Scientist: This site poses a mixed chemical problem. The target, phosphatidylinositol-glycan biosynthesis class X protein from Drosophilinae, offers greasy residues (P66, L67, P68, P106, A142, A144) beside charged ones (E147, R136, R216) and strand backbone that can hydrogen-bond. One binder has to satisfy all of it. Ours is a nanobody, numbered straight along the chain.

Target: MISKPNWMSAIGVIALLASAAHSYLLQQPIVHVEMEKAGMHRTLTYRVQFDFPLAGKDCDYMLLQPLPAAVYISTDELDDLQRLRRLSAVYPKFVNIEEPTERAQPFSVLLRGVPKLMEIVTLPIHFRYHAPSDKRSTSMVAIATPELYLNCPIADSELVDNELVARPDKLYCLNAHKSRFDENIVTDTEPTTLHNLERCNWKQIHVEYQLRAPLRAEIPVGNTNAYAPVLYGTIILTWTMAIWTMLRTLSSSRRINQRLNEQRQLQRKVK
Starting binder: EVQLVESGGGLVQAGGSLRLSCVASGITFRLYVMAWYRQPPGNERDWVATINNGRTDYADSVKGRFTVSRDNAKNTLYLQMNSLEPEDTATYYCWDNFRDIWGQGTLVTVSS

Predicted structure:
Amino acid sequence: MISKPNWMSAIGVIALLASAAHSYLLQQPIVHVEMEKAGMHRTLTYRVQFDFPLAGKDCDYMLLQPLPAAVYISTDELDDLQRLRRLSAVYPKFVNIEEPTERAQPFSVLLRGVPKLMEIVTLPIHFRYHAPSDKRSTSMVAIATPELYLNCPIADSELVDNELVARPDKLYCLNAHKSRFDENIVTDTEPTTLHNLERCNWKQIHVEYQLRAPLRAEIPVGNTNAYAPVLYGTIILTWTMAIWTMLRTLSSSRRINQRLNEQRQLQRKVK
Amino acid sequence: EVQLVESGGGLVQAGGSLRLSCVASGITFRLYVMAWYRQPPGNERDWVATINNGRTDYADSVKGRFTVSRDNAKNTLYLQMNSLEPEDTATYYCWDNFRDIWGQGTLVTVSS
């Protein structure tokens, strides 16, 4: 009795091996975002995870963090963190920290890194106050989830397949002055240079976000309807104290003058 | 300059449904965090729903009945309101959290 491995058994093993090789798909990067601390000074903490093949490659990534008008950053603080090599970021040269939300403009911060199996990035942010309102007693400040951009050398570009790329037919150029990415429109005049490849070969990547809690906070807003009672109460108190002080001063002045006149009359009789 | 225009409000009977739209116009195509608020007559604006990159969150009073969504290609935010109650009567506002910009509002009246 001859038990020989038939061709169908070999084909089955080959098909299983091919399926295993084909089934290893690069997982989407995972970004866990958490807003820590309380009050008007908060810290955005990012835990960025890349799948194994990317984590060992000579790629660069950027997290583009949009920040709403209700949020500002301290450029001095971020400059210090960069000098200490605790942060690598691109952000606007000037941010007015004294403006209220209603006069401020939103902006973005780019957080720079290299793909690793796990990387922790922190960004300190500050909330702006809002103008007083009779329409609401609190205001919500919410933080958008960041966008992820990846730039890999040409030799490794095939690792970033179309399922991973959010816009598969689009490349982006880093605009460091405006802290954003612009869509790359390639012309025949300057299609590729080393500088152009480093600046304009960014791809937007799908991200699996992990949020323990919504990225939002409530900020108290001053109540314009409470302004009038406080104003009038302060005015009444101020005037009452001023009038009382004036009356007591006048009363004291009259008593002093009476005593002085009495002393003058006594001095005249003594002589 | 970005402008938000709500539409789709009107009169509907209790138990009915209504779909609100908020169209963002201007030079910017990117919408980040958007929200719906409502202001019942004589009251302050109340938060209704928020959408942040596809993730949605709802006030307890509307959870399960309202659904927020958006179409980024059309720069349009939607609020699908089902099983409406007279307590849902309010002016509904669209809010762009990123720019701190509000729409003009659209009135929804739910009759008993």
């Amino acid at each position: 009795m001859i038990s020989k491995p038939n061709w169908m058994s070999a084909i089955g093993v080959i098909a299983l091996l091919a399926s295993a090789a084909h089934s290893y798909l690069l997982q989407q990067p995972i970004v866990h975002v958490e807003m820590e601390k309380a009050g008007m000074h908060r810290t955005l903490t990012y835990r960025v995870q890349f799948d194994f093949p990317l984590a060992g490659k000579d790629c660069d990534y950027m997290l583009l963090q949009p920040l709403p008008a209700a949020v500002y950053i301290s450029t001095d603080e971020l400059d210090d963190l960069q000098r200490l090599r605790r942060l690598s970021a691109v952000y606007p040269k000037f941010v007015n920290i004294e403006e209220p939300t209603e006069r401020a403009q939103p902006f973005s911060v780019l957080l720079r890194g290299v793909p690793k199996l796990m990387e922790i990035v922190t960004l300190p942010i500050h909330f702006r106050y809002h103008a007083p309102s009779d329409k609401r007693s609190t205001s919500m400040v919410a933080i958008a989830t960041p966008e992820l951009y990846l730039n890999c050398p040409i030799a490794d570009s095939e690792l970033v397949d179309n399922e991973l790329v959010a816009r598969p037919d689009k490349l982006y150029c880093l605009n460091a002055h405006k802290s954003r990415f612009d869509e790359n429109i390639v012309t025949d005049t300057e299609p590729t240079t080393l500088h152009n490849l480093e600046r304009c070969n960014w791809k937007q990547i799908h991200v699996e976000y992990q949020l323990r809690a919504p990225l939002r906070a409530e900020i108290p807003v001053g109540n314009t309807n409470a302004y009038a009672p406080v104003l009038y109460g302060t005015i009444i108190l101020t005037w009452t104290m001023a009038i009382w002080t004036m009356l007591r001063t006048l009363s004291s002045s009259r008593r002093i003058n009476q005593r002085l006149n009495e002393q003058r009359q006594l001095q005249r009789k003594v002589k | 300059e970005v402008q938000l225009v709500e539409s789709g409000g009107g009169l509907v009977q209790a138990g009915g449904s209504l779909r609100l739209s908020c169209v963002a116009s201007g030079i910017t195509f990117r919408l980040y965090v958007m929200a719906w608020y409502r202001q019942p007559p004589g009251n302050e604006r109340d938060w209704v729903a928020t959408i942040n990159n596809g993730r949605t969150d709802y006030a307890d009073s509307v959870k399960g009945r309202f659904t927020v969504s958006r179409d980024n290609a059309k720069n349009t935010l939607y609020l699908q309101m089902n099983s409406l109650e007279p307590e849902d009567t309010a002016t509904y506002y669209c809010w762009d959290n990123f720019r701190d910009i509000w729409g003009q509002g659209t009135l929804v009246t739910v009759s008993s």

Colleague: Bear in mind that both the structures and the binding changes are computed by a model judging predicted interfaces; nothing here is measured. In the starting pose, the first loop (CDR1) puts Y32 and V33 on the target's alanines, CDR2 pairs D57 with the target's R216, and CDR3 lays W95, N97 and F98 across the strands and the proline loops.

Scientist: Step one pairs Y to F at position 32, in CDR1, with D to P at position 57, in CDR2. Is the predicted binding weaker than the parent sequence's?

Colleague: Yes, the predicted binding is much weaker, so the parent stays. Y32 rests on the target's P66 and A144, and D57 forms a salt bridge with R216. The model finds no dependable pose for the variant, so there are no new contacts to compare. Proline carries no charge to offer R216, which may contribute, but the two replacements can't be separated.

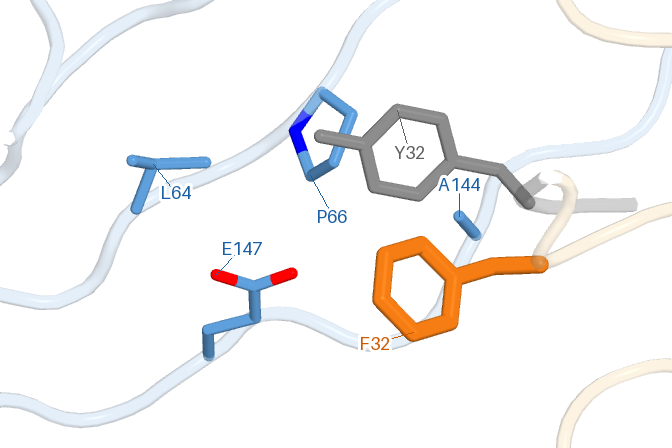
Y to F at position 32, laid onto the earlier pose, near the target's P66, A144 and E147; old side chain gray, new one orange, target residues blue. Dashes in these pictures mark polar contacts in a single prediction; the text goes by what most predictions agree on, which may be fewer bonds.

Scientist: Step two: V to N at position 33 in CDR1, and N to Y at position 52 in CDR2. Is it predicted to help, hurt, or stay neutral?

Colleague: Predicted to hurt, and badly. V33 sits against the target's A142 and A144, while the N52 side chain hydrogen-bonds to the backbone of I143 and T145. With both changed, the predicted complex loses its definition. One plausible reason is that a polar N suits those alanines less well than V does.

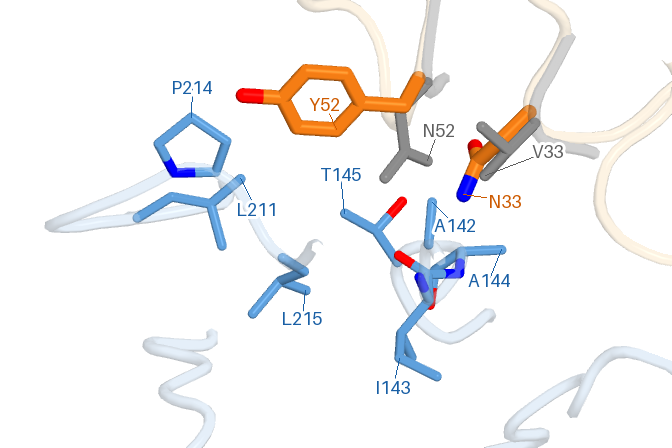
V to N at position 33 and N to Y at position 52, laid onto the earlier pose, near the target's A142, I143, A144 and T145.

Scientist: Step three takes D to Y at position 57 and W to Y at position 95, in CDR3. Does that improve predicted affinity for the target?

Colleague: No, predicted affinity drops sharply. In the parent sequence, D57 pairs with the target's R216 and W95 covers M140. The variant has no pose the model trusts. Tyrosine at 57 is neutral, so the charge pairing would go, though the change at 95 may matter just as much.

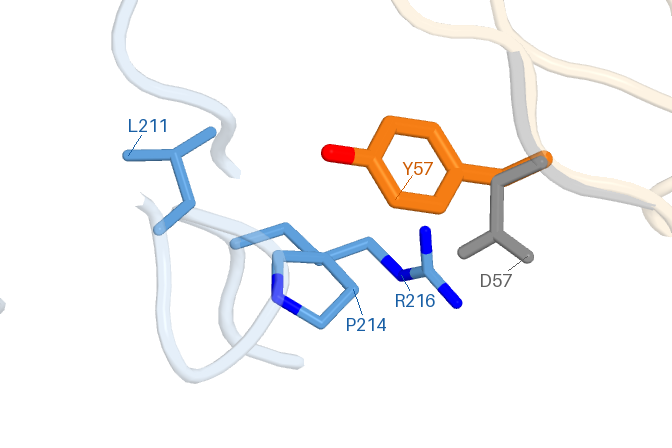
D to Y at position 57, laid onto the earlier pose, near the target's L211, P214 and R216.

Scientist: Step four is R to K at position 30 in CDR1, with F to L at position 98 in CDR3. Is it predicted to bind less well than the parent?

Colleague: No, better binding is predicted, and both replacements carry forward. K30 loses R30's salt bridge with the target's E147, but Y32 now hydrogen-bonds to E147. L98 keeps P68, P106 and its backbone hydrogen bond with A69, giving up P66 and L67. Framework Y37 also gains M140. Perhaps the smaller L lets the loop settle better, but nothing isolates it from K30.

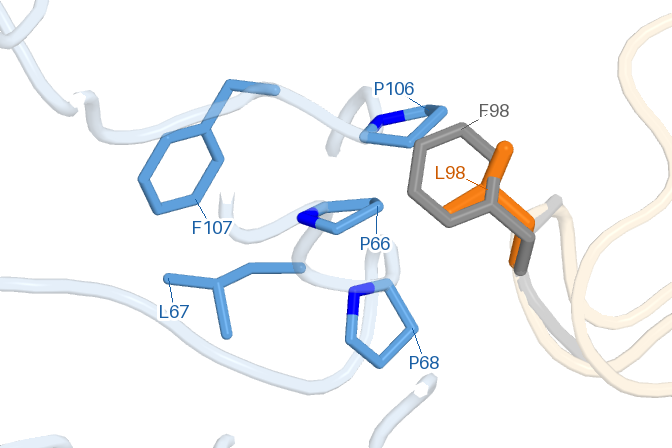
F to L at position 98, near the target's P66, L67, P68 and P106.

Scientist: On that new parent, step five makes V to T at position 33 and N to Y at position 52. How does the model rate it?

Colleague: It hurts, by a large predicted margin. In the parent, V33 still covers A142 and A144, and N52 still reaches the backbone of I143 and T145 while touching A144. The variant's placement is too uncertain to read. T is close to V in size but more polar, which may suit the alanines less; the bulkier Y52 could equally be to blame.

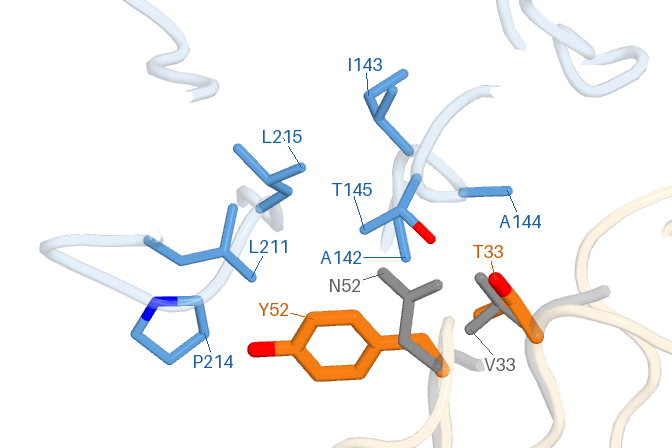
V to T at position 33 and N to Y at position 52, laid onto the earlier pose, near the target's A142, I143, A144 and T145.

Scientist: Step six puts D to W at position 57 and returns position 98 from L to F. Is predicted affinity improved?

Colleague: No, a steep drop is predicted. D57's salt bridge with R216 and L98's contacts with P68 and P106 are what the parent has at stake, and the model can't place the variant reliably. W is large and uncharged, so it can't replace D's pairing with R216. How much the return to F adds is unknown.

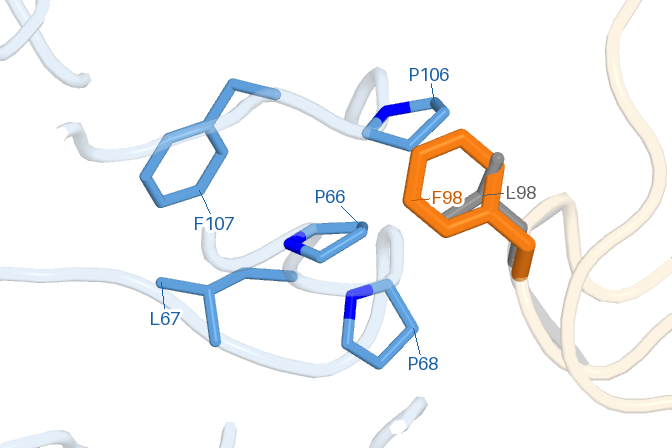
L to F at position 98, near the target's P66, L67, P68 and P106.

Scientist: Step seven stays within CDR2: N to D at position 53 and D to G at position 57. Is the predicted binding weaker than the parent's?

Colleague: Yes, the predicted binding is far weaker. N53 hydrogen-bonds to the target's T145, and D57 holds R216. No trustworthy arrangement emerges for the pair. Glycine has no side chain to meet R216, a likely part of the loss, but N53 changes at the same time.

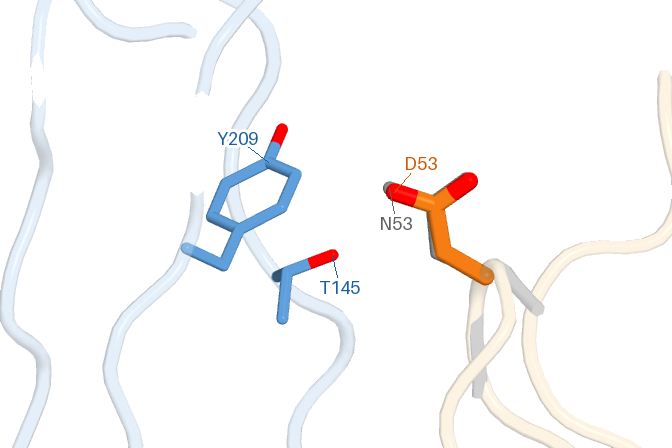
N to D at position 53, laid onto the earlier pose, near the target's T145 and Y209.

Scientist: Step eight is D to G at position 57 again, now with R to K at position 99 in CDR3. By prediction, does it help, hurt, or stay neutral?

Colleague: It hurts, again heavily, by the model's reckoning. R99 only grazes the target's P106, so there is little contact there to lose, whereas D57 has its salt bridge with R216. The variant's pose is unresolved. Losing the charge at 57 looks the likelier cause, without proof.

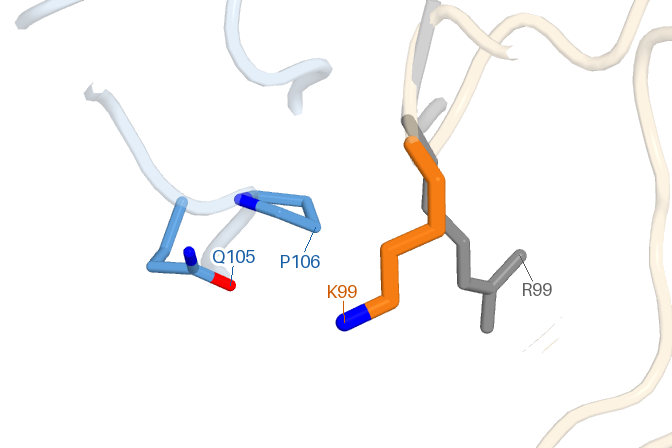
R to K at position 99, laid onto the earlier pose, near the target's Q105 and P106.

Scientist: Step nine trades two arginines: R to L at position 55 in CDR2 and R to W at position 99 in CDR3. Does predicted affinity improve?

Colleague: Yes, predicted affinity improves, and L55 and W99 join the parent sequence. R55 had touched L211 and hydrogen-bonded to the backbone of Y209; L55 nestles against both residues. W99 now covers Q105 and P106. N53 gains a hydrogen bond to T145's backbone, while Y32 loses its bond to E147 and E44 loses one to S137. Greasier side chains probably suit these surfaces better, though the two aren't tested apart.

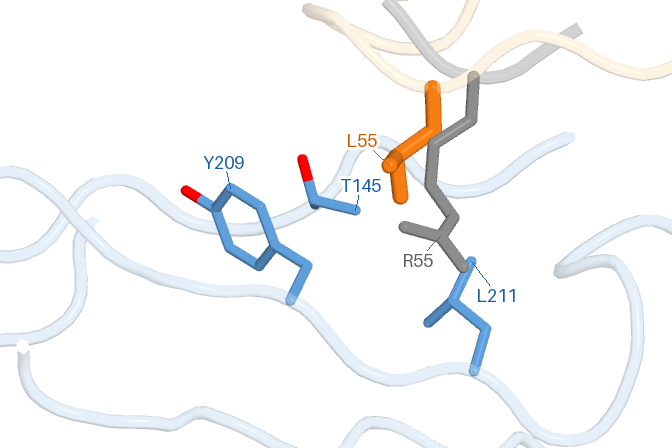
R to L at position 55, near the target's T145, Y209 and L211.

Scientist: Step ten, on that parent, is D to F at position 57 with L to W at position 98. Is it predicted to bind less well?

Colleague: Yes, the predicted binding is weaker, though this is not among the largest drops. F57 touches the target's P214 but gives up the salt bridge with R216. W98 keeps L98's contacts and adds P66, L67 and F107. More contact doesn't bring a better prediction here; the missing charge pair may outweigh it.

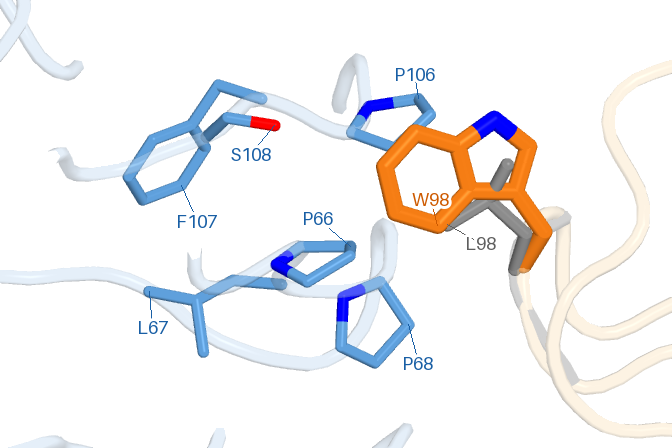
L to W at position 98, near the target's P66, L67, P68, P106 and F107.

Scientist: Step eleven: L to D at position 55 and D to W at position 100, at the end of CDR3. What is the predicted effect?

Colleague: It hurts, with a large predicted loss. L55 covered Y209 and L211; D55 scarcely meets L211. D100 had a hydrogen bond to H130 and a salt bridge with R136, while W100 lies on T101, H130 and S139. Y32 regains its bond to E147, but Y37 loses M140. An acid suits greasy L211 poorly, and W can't pair with R136's charge; either could weigh most.

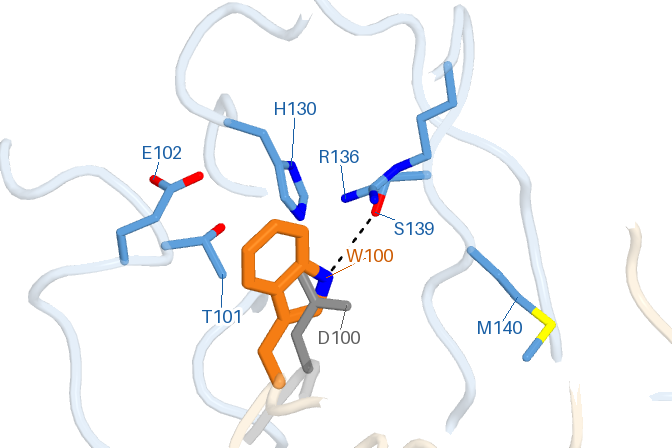
D to W at position 100, near the target's T101, H130, R136 and S139.

Scientist: Step twelve is Y to W at position 32 and W to I at position 95. Does this raise predicted affinity?

Colleague: No, predicted affinity falls a long way. W32 keeps P66 and A144 and adds E147, yet I95 loses W95's contact with M140. V33 also loses A142. The smaller, non-aromatic I probably leaves M140 poorly covered, although W32 isn't cleared of blame.

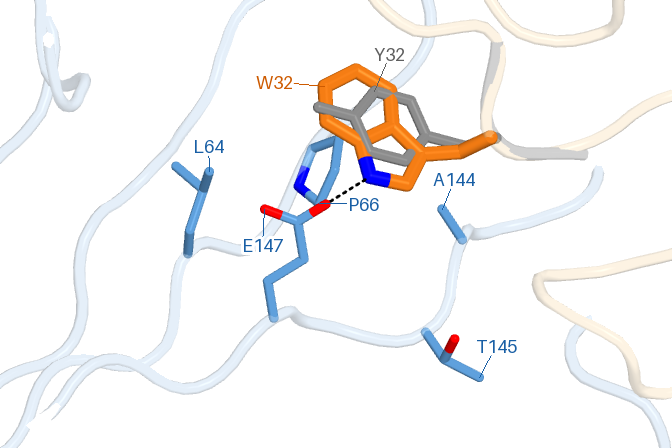
Y to W at position 32, near the target's L64, P66, A144 and E147.

Scientist: Step thirteen keeps Y to W at position 32 as one replacement and adds N to G at position 97, in CDR3. Is the predicted binding weaker than the parent's?

Colleague: Yes, the predicted binding is weaker, but less drastically so than in step twelve. W32 reaches L64, P66, A144 and E147. N97 had touched P68 and A142 and hydrogen-bonded to A142's backbone; G97 has no side chain to do that, a reasonable explanation for some of the loss. D100's salt bridge with R136 goes too.

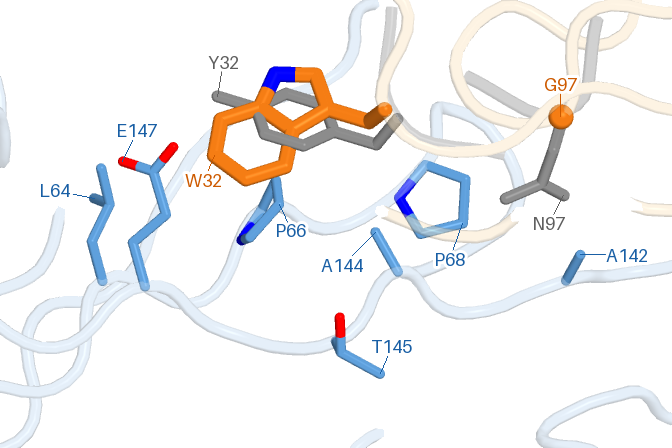
Y to W at position 32 and N to G at position 97, near the target's L64, P66, P68, A142 and E147.

Scientist: Step fourteen: D to Y at position 57 and N to K at position 97. Is it predicted to help, hurt, or stay neutral?

Colleague: It is predicted to hurt severely. The parent's salt bridge with R216 and N97's bond to A142's backbone are both put at risk, and the model has no firm pose to show what replaces them. Y57 lacks the charge for R216, which may explain part of it; K97's share is unclear.

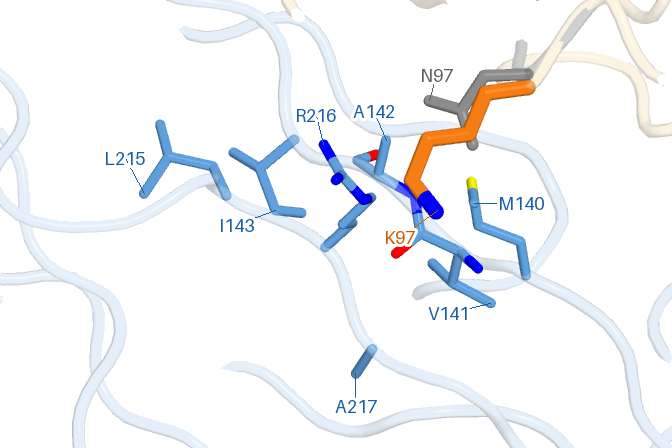
N to K at position 97, laid onto the earlier pose, near the target's M140, V141, A142 and R216.

Scientist: Step fifteen is N to M at position 52 and N to L at position 97. Is predicted affinity better?

Colleague: No, it is predicted to be much worse. Both asparagines use their side chains to hydrogen-bond to target backbone, N52 at I143 and T145, N97 at A142. The variant's pose is unreliable, but M and L are greasy and can't make such bonds, a likely reason for the drop.

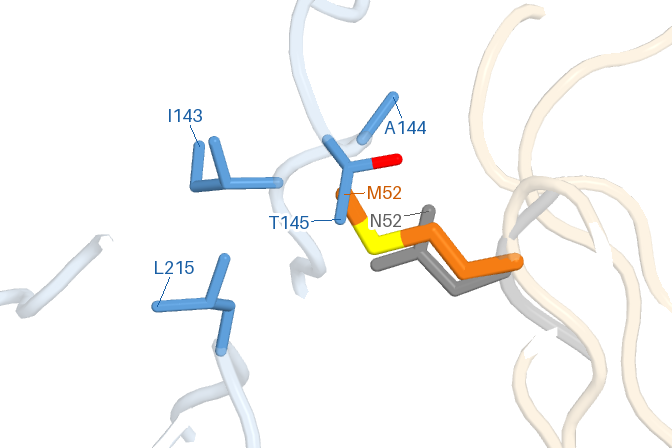
N to M at position 52, laid onto the earlier pose, near the target's I143, A144 and T145.

Scientist: Step sixteen swaps similar side chains: V to I at position 33 and L to I at position 98. Is the predicted binding weaker?

Colleague: Yes, much weaker, according to the model. The contacts don't explain it: I33 keeps A142 and A144 and adds I143, while I98 keeps P68, P106 and the backbone bond with A69. D100 does come near the like-charged E102, but that hardly accounts for so large a drop.

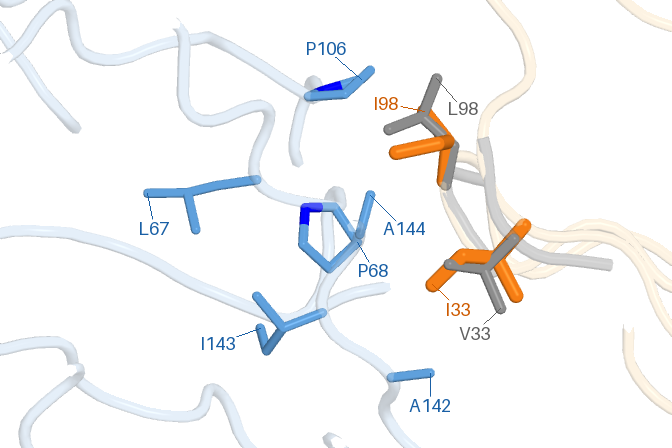
V to I at position 33 and L to I at position 98, near the target's P68, P106, A142, I143 and A144.

Scientist: So which design stands at the end?

Colleague: The parent from step nine, carrying K30, L55, L98 and W99. It is predicted to bind better than the start, with a confident modelled interface.

Final binder: EVQLVESGGGLVQAGGSLRLSCVASGITFKLYVMAWYRQPPGNERDWVATINNGLTDYADSVKGRFTVSRDNAKNTLYLQMNSLEPEDTATYYCWDNLWDIWGQGTLVTVSS

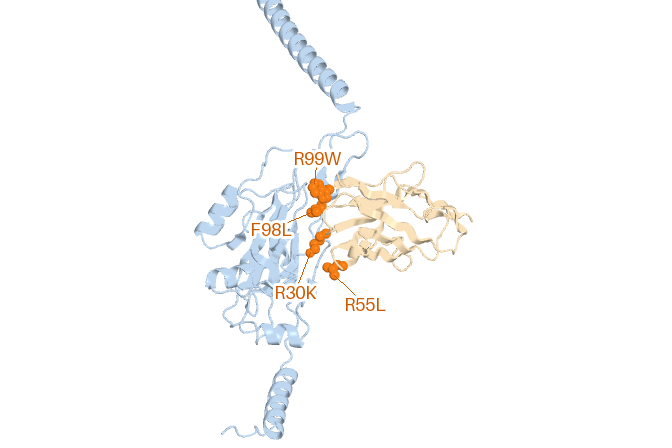
The whole final complex, target pale blue and binder pale orange, with the side chains that differ from the start as orange spheres.

Scientist: What, then, does this target want from a binder?

Colleague: The predictions favor an acid at 57 facing R216: P, Y, W, G and F all lose there, though always alongside another change. They favor asparagine at 52 and 97, where the side chain bonds to strand backbone, and V at 33 against the alanines; N, T and even I fare worse in their pairs.

Scientist: And the rest of the surface?

Colleague: The predictions also favor keeping W95 over M140 and Y32 by P66 and A144. L at 55 suits Y209 and L211, and W at 99 suits Q105 and P106, though they arrived together. L at 98 belongs to the best design, while F, W and I do worse in company. D100 pairs with R136 in the final pose, and K30 with E147. Avoid uncharged side chains opposite R216, an acid against L211, and the assumption that more contact means a better prediction. Single replacements would be needed to settle the shared credit.